A binder for this site on a CULT domain-containing protein has to cover aromatic and aliphatic side chains while accommodating the charged groups and exposed loop backbone among them. Burying nonpolar surface is generally favorable, but polar groups stripped of water need new partners. A 116-residue nanobody was varied against this mixed surface.

Target sequence: MPFDAQQKHAPKDLLKLGKEKLFCAACSHWITAKDWQISIKDGHEHTVFNPAGLVFHIGCFRDAPGCWATGQPSADFTWFPGYRWRLALCEGCGKQLGWLYTADRSIPAFYGLILNRLKDKA

Starting nanobody sequence: QLQLVESGGGLVQAGGSLRLSCTASGSSDLLGWFRQGPGKEREFVAVIRTSDGKTYYVDSVKGRFTISRDNAKNTLYLQMNSLKSEDTAVYYCAALDPFNHGFGYWGKGTRVTVSS

The predicted pose of the binder on its target:
Amino acid sequence: MPFDAQQKHAPKDLLKLGKEKLFCAACSHWITAKDWQISIKDGHEHTVFNPAGLVFHIGCFRDAPGCWATGQPSADFTWFPGYRWRLALCEGCGKQLGWLYTADRSIPAFYGLILNRLKDKA
Amino acid sequence: QLQLVESGGGLVQAGGSLRLSCTASGSSDLLGWFRQGPGKEREFVAVIRTSDGKTYYVDSVKGRFTISRDNAKNTLYLQMNSLKSEDTAVYYCAALDPFNHGFGYWGKGTRVTVSS
């Protein structure tokens, strides 16, 4: 009797997630995972500028459990039209790692994380 | 232009208490305290969201420090109890500035020295 389609013994996502983790570059707190990368607009990675003249190289992620998002959602100077942003801070050390982007409709939220503030080893 | 002025810093013995104050010239959605110890980068201490009063703290101060504010006086506080030598720093009041996509308004700081 062939049961190969029903023989899922281990959740591959958990094992793969454990090997694909991204950590806070400052304190090594676990932040997110490479499997959670998503494309927004025209790609995963974006180079953005703020009115203060700062440049950020960000990657988009569907989730970042190691961040806490705070502040009221703001549309001011948003880099992603239709989304409002809140600060996303490292839960381990409070360093700003990026922003949580939320939209009004049933469009999923995402995190825009500053890539040079993340590392792939604990 | 939001202006922030800290006060209440000083010399205190380990195990002692101190309350910092920060007067603001206007409102912001997010107010917080940061500190910079000798030879260290500026680090997060505590933040309060003004819309609902929700607070967050760095782990090293949880249970010892309390952030609060008085809306009528437009004043932010940091109550610091059970002070340790590692709490020695210049403490800065800060506020969210959307222009910076982050904390962009800063006071000049108030010095706290914890002696053994």

All structures and shifts in binding were computed, not measured. Residues are numbered sequentially along each chain, without an antibody numbering scheme. Each design was made from, and compared with, the best one so far, called the template.

## Design 1: Leu30→Tyr

The predicted binding of the Leu30→Tyr variant was far inferior to that of the starting template. Binder Leu30 had rested against target Thr70. The variant could not be placed reliably, so crowding by the larger ring was only a possible explanation.

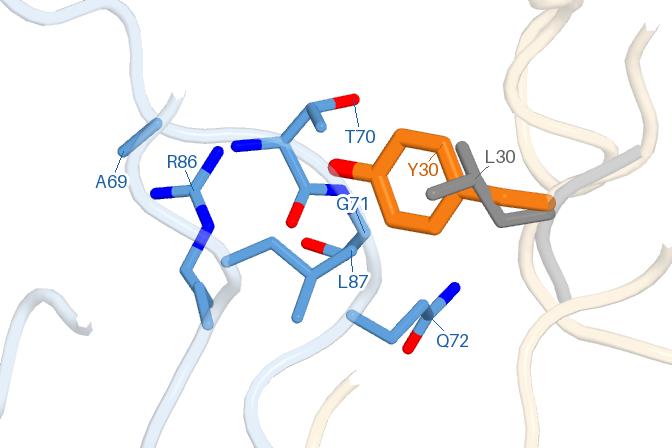
Leu30→Tyr overlaid on the template's pose, with the old side chain gray, the new one orange, and target residues including Thr70 and Leu87 blue. In every panel, a dashed line is a polar contact in that particular model; the discussion ignores those that don't recur across predictions.

## Design 2: Ser51→Asp

Against the template, Ser51→Asp roughly tied on predicted affinity. Both side chains touched and hydrogen-bonded to target Gln72, so the carboxylate apparently added little. Serine was retained.

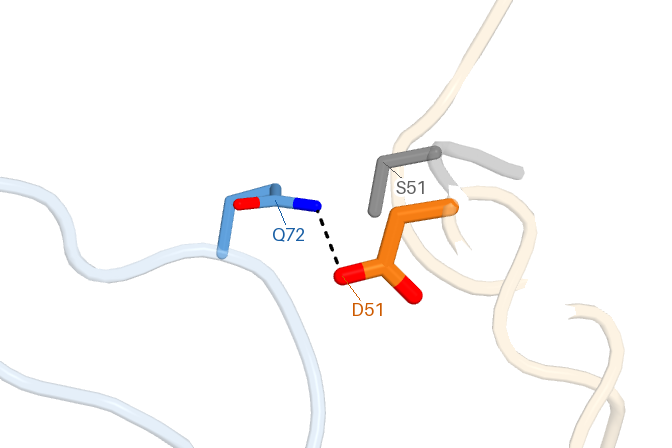
Ser51→Asp beside target Gln72.

## Design 3: Arg49→Tyr and His101→Tyr

Arg49→Tyr with His101→Tyr left the modelled hold on the target far looser. Binder Arg49 had touched target Gly71, near the like-charged Arg86. Binder His101 had nestled among target Asn50, Phe77, Trp79, Trp85 and Trp99, hydrogen-bonding to the Phe77 backbone. Disturbing this aromatic pocket may have been costly, but no dependable complex emerged, and neither change could be blamed alone.

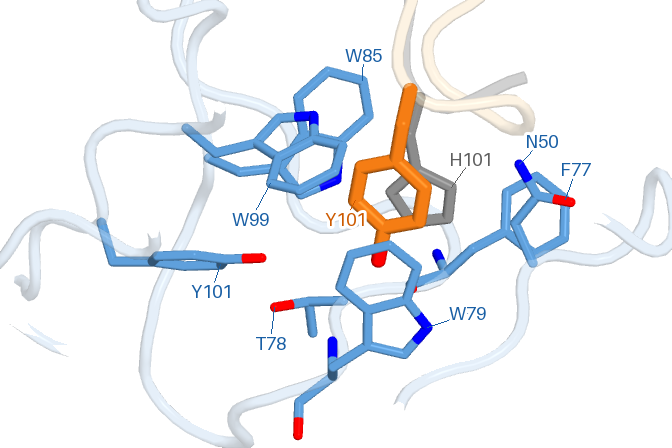
His101→Tyr overlaid on the template's pose, among target Phe77, Trp79, Trp85 and Trp99.

## Design 4: Leu96→Gln and His101→Phe

Leu96→Gln with His101→Phe was predicted to reduce affinity sharply. The variant's orientation was uncertain, leaving two plausible causes. Glutamine put a polar amide where leucine had met target Leu87, and phenylalanine lacked the ring nitrogens that let histidine bond to the target backbone.

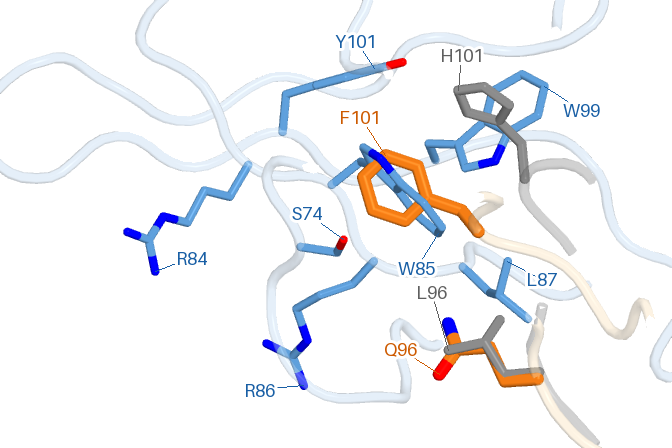
Leu96→Gln and His101→Phe overlaid on the template's pose, near target Trp85, Leu87 and Trp99.

## Design 5: Phe99→Tyr

In computed binding, the Phe99→Tyr variant was indistinguishable from the template. Tyrosine kept the contacts with target Pro51, Ala52 and Phe77 and added a hydrogen bond to the Pro51 backbone. That bond may only have repaid the cost of dehydrating the hydroxyl, and the change was not kept.

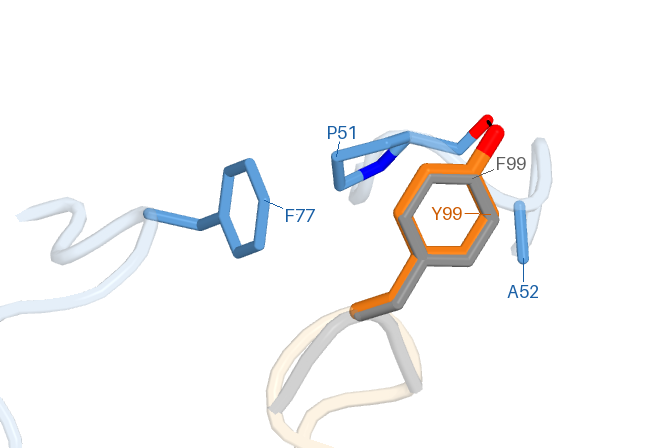
Phe99→Tyr beside target Pro51, Ala52 and Phe77.

## Design 6: Pro98→Leu

Pro98→Leu beat the template on predicted affinity. Like proline, leucine lay against target Asp76, Phe77 and Trp85, while binder Leu30 gained contacts with target Gly71 and Leu87. Leucine may have covered the aromatic surface better, or removing proline's ring may have let the loop settle. This design became the template.

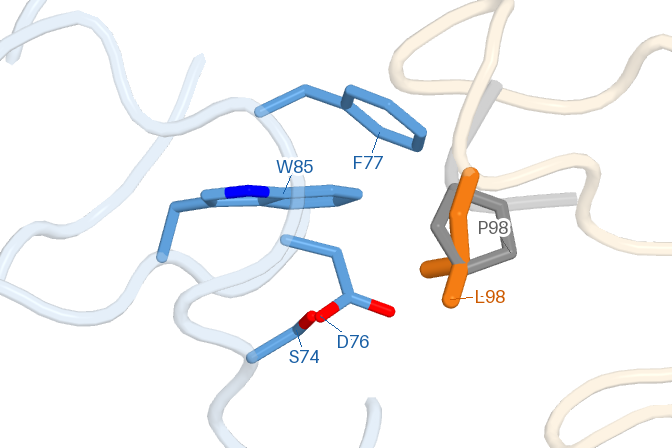
Pro98→Leu beside target Asp76, Phe77 and Trp85.

## Design 7: Leu98→Asp and Phe99→Trp

Leu98→Asp with Phe99→Trp greatly loosened the modelled grip, and no trustworthy pose was obtained. Aspartate would have brought negative charge toward target Asp76 and the rings that leucine had covered. Tryptophan may also have fitted poorly where phenylalanine had met target Pro51 and Phe77. The two effects were not separated.

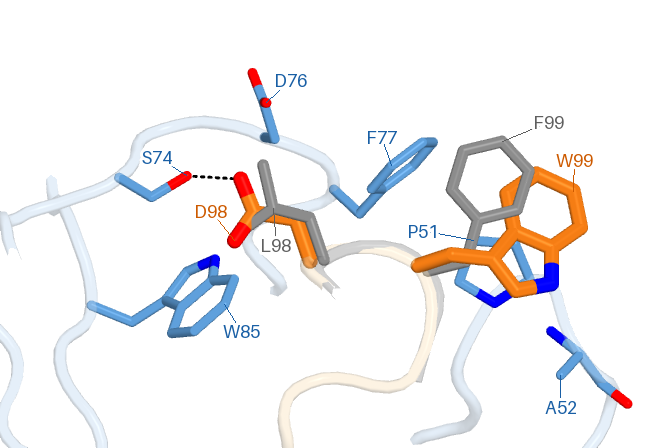
Leu98→Asp and Phe99→Trp with target Pro51, Asp76, Phe77 and Trp85.

## Design 8: Leu30→Ile and Tyr56→Lys

Leu30→Ile with Tyr56→Lys was predicted to preserve affinity. Lysine stayed against target Trp68 and replaced tyrosine's hydrogen bond to the target Glu91 backbone with a salt bridge to its side chain. Meanwhile, binder positions 30 and 103 lost contact with target Leu87. Gains and losses may have cancelled, and the template stood.

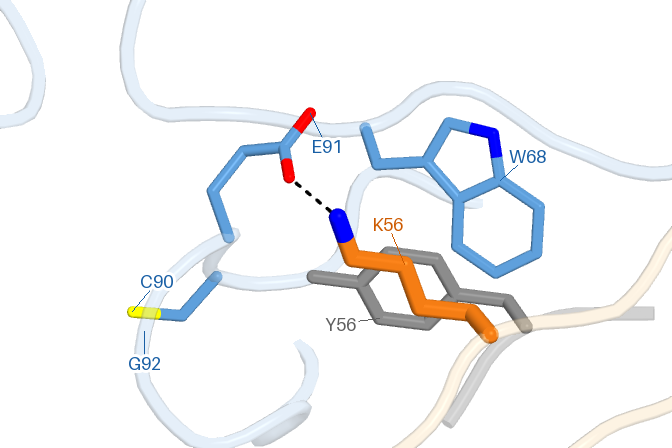
Tyr56→Lys near target Trp68 and Glu91.

## Design 9: Arg49→Glu and Asn100→Phe

With Arg49→Glu and Asn100→Phe, predicted binding was far superior to the template's. Where arginine had simply touched target Gly71, glutamate hydrogen-bonded to that residue's backbone and to target Thr70, and its charge presumably suited the target's nearby Arg86. Phenylalanine kept the backbone bond to target Asn50 and added nonpolar contact with Ala52 and Leu54. Binder Asp29 lost a hydrogen bond to the target Gln72 backbone. Either change could have driven the gain, and both entered the template.

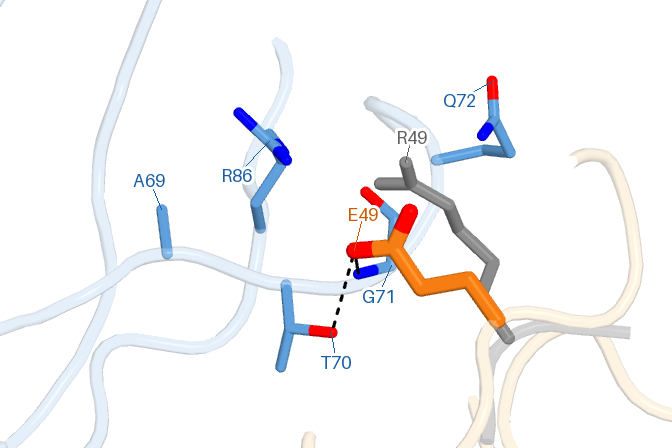
Arg49→Glu with target Thr70, Gly71 and Arg86.

## Design 10: Phe99→Met and His101→Val

Phe99→Met with His101→Val lost to the template on computed affinity. Methionine gave up contact with target Ala52. Valine kept the main-chain bonds and still touched the pocket's tryptophans, but no longer reached target Asn50 or Phe77 and could not bond to the Phe77 backbone. An underfilled pocket was a likely contributor, although it was not tested alone.

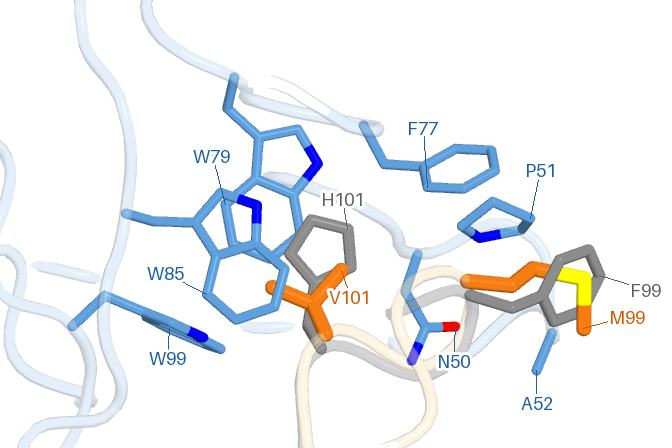
Phe99→Met and His101→Val with target Pro51, Phe77, Trp79, Trp85 and Trp99.

## Design 11: Val47→Ile and Tyr56→Lys

Val47→Ile with Tyr56→Lys left the modelled hold about as it was. Both positions still leaned on target Trp68, and lysine again paired with target Glu91. Surface salt bridges often yield little because water already stabilizes the separate charges, which may have applied here. Neither change was adopted.

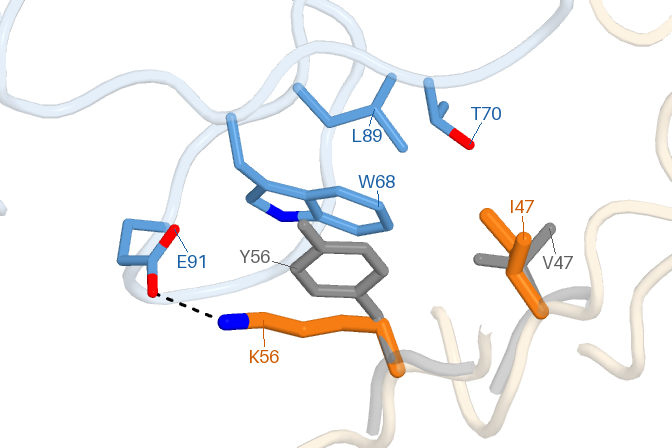
Val47→Ile and Tyr56→Lys near target Trp68 and Glu91.

## Design 12: Ser51→Arg and Phe99→Tyr

Ser51→Arg with Phe99→Tyr was predicted to maintain affinity. Arginine kept the hydrogen bond to target Gln72 and added packing against it, while tyrosine reproduced phenylalanine's contacts with target Pro51, Ala52 and Phe77. Neither found a new partner, and the template was unchanged.

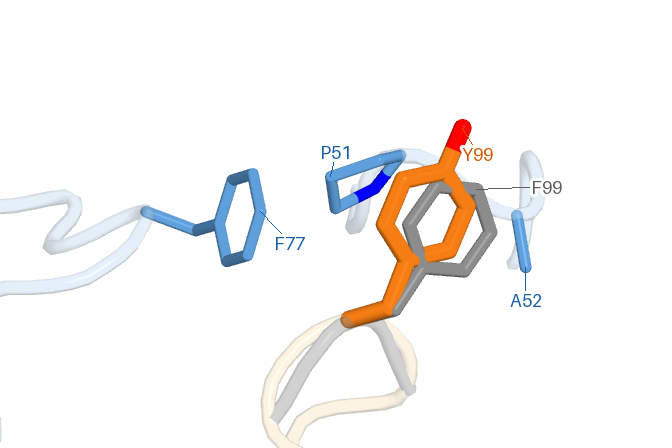
Phe99→Tyr with target Pro51, Ala52 and Phe77.

## Design 13: Phe99→Arg and Phe100→Met

The variant carrying Phe99→Arg and Phe100→Met showed superior computed binding. Arginine lost target Ala52 but stayed against Pro51 and Phe77 and hydrogen-bonded to the Pro51 backbone. Methionine preserved the interactions with target Asn50, Ala52 and Leu54. Tyrosine had made a similar bond to Pro51 without benefit, so the contacts did not fully explain the gain. Both changes were carried forward.

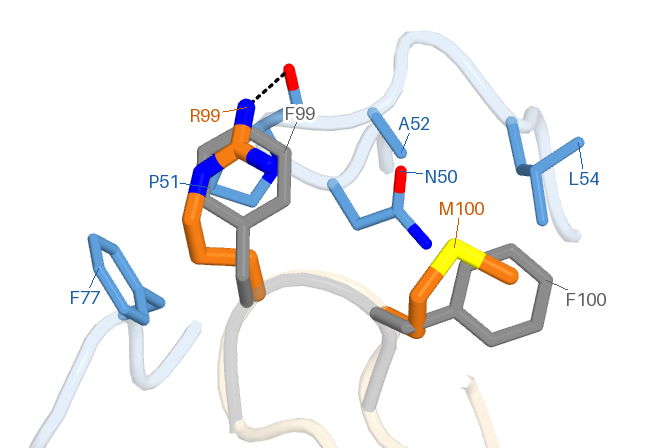
Phe99→Arg and Phe100→Met with target Pro51, Ala52, Leu54 and Phe77.

## Design 14: Leu98→His and His101→Trp

Leu98→His with His101→Trp drew level with the template on predicted affinity. Binder His98 kept leucine's contacts and hydrogen-bonded to target Asp76. Tryptophan, which like histidine has a ring NH, retained the bond to the target Phe77 backbone and also reached target Val48, Phe49 and Phe56. A salt bridge from binder Glu41 to target Lys95 was lost, perhaps offsetting these additions. The pocket evidently had room for a larger ring, but neither change was kept.

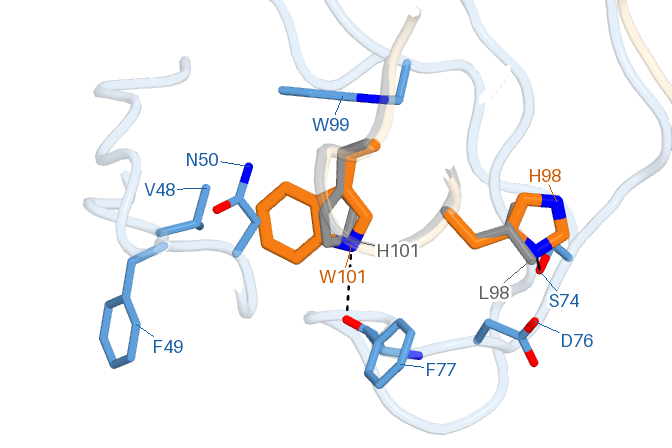
Leu98→His and His101→Trp with target Val48, Phe49, Asp76 and Phe77.

## Design 15: Gly102→Arg and Phe103→Val

Gly102→Arg with Phe103→Val made the modelled grip much weaker. Glycine had only grazed target Leu87 and Gln96, whereas phenylalanine had rested on Leu87. Arginine may have crowded the interface or strained the loop, and valine may have been too short, but no reliable structure was available to distinguish these possibilities.

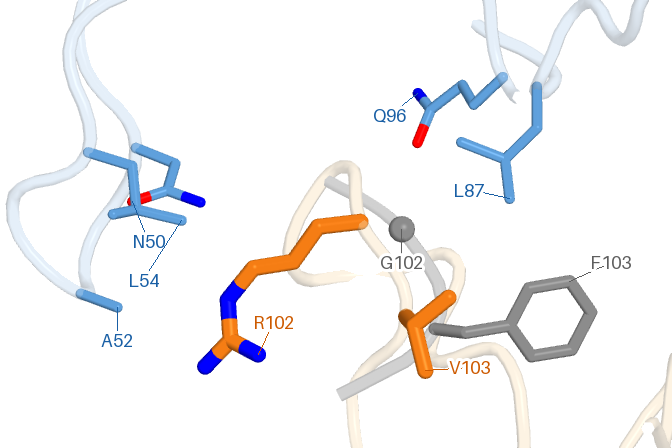
Gly102→Arg and Phe103→Val with target Leu87 and Gln96.

## Design 16: Glu49→Asn and Met100→Asp

Glu49→Asn with Met100→Asp was predicted to leave affinity essentially intact. Asparagine lost glutamate's hydrogen bonds to target Thr70 and Gly71 and its salt bridge with Arg86. Aspartate kept target Asn50 and Ala52 but lost Leu54, and binder Glu41 parted from target Lys95. New interactions may have compensated: binder Phe44 and Tyr56 touched target Cys93 and Glu91, respectively, and the binder Arg99 backbone bonded to target Asn50. The template was retained.

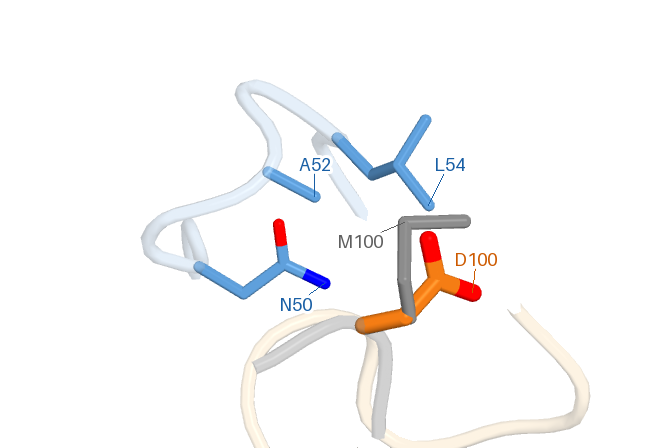
Met100→Asp with target Asn50, Ala52 and Leu54.

## Final design and site preferences

Design 13 was the best overall, with predicted binding far stronger than at the start. It combined Arg49→Glu, Pro98→Leu, Phe99→Arg and Asn100→Met, and its interface was modelled with confidence.

Final sequence: QLQLVESGGGLVQAGGSLRLSCTASGSSDLLGWFRQGPGKEREFVAVIETSDGKTYYVDSVKGRFTISRDNAKNTLYLQMNSLKSEDTAVYYCAALDLRMHGFGYWGKGTRVTVSS

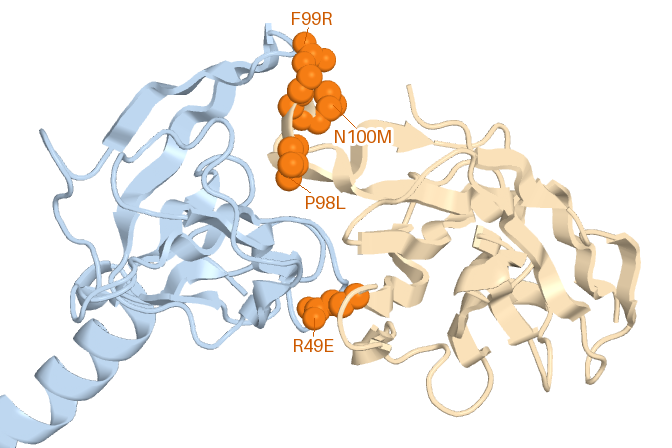
The final complex, with the target pale blue, the binder pale orange and side chains that differ from the start as orange spheres.

The predictions favored an interface centered on binder positions 98 to 101. In the target's tryptophan-lined pocket, position 101 appeared to need a ring able to donate a hydrogen bond, either histidine or possibly tryptophan. Leucine at 98, against target Phe77 and Trp85, was the only change to help on its own. Arginine at 99 and methionine at 100 were favored as a pair along target Pro51 to Leu54. Glutamate at 49, near target Arg86, together with a nonpolar residue at 100 was preferred to the starting combination, although the tie with asparagine and aspartate suggested that neither was indispensable.

Added charges at binder positions 51 and 56 brought no evident predicted gain. The predictions argued against tyrosine at 30 and, less certainly because the changes came in pairs, against glutamine at 96, aspartate at 98 with tryptophan at 99, tyrosine, phenylalanine or valine at 101, and arginine at 102 with valine at 103.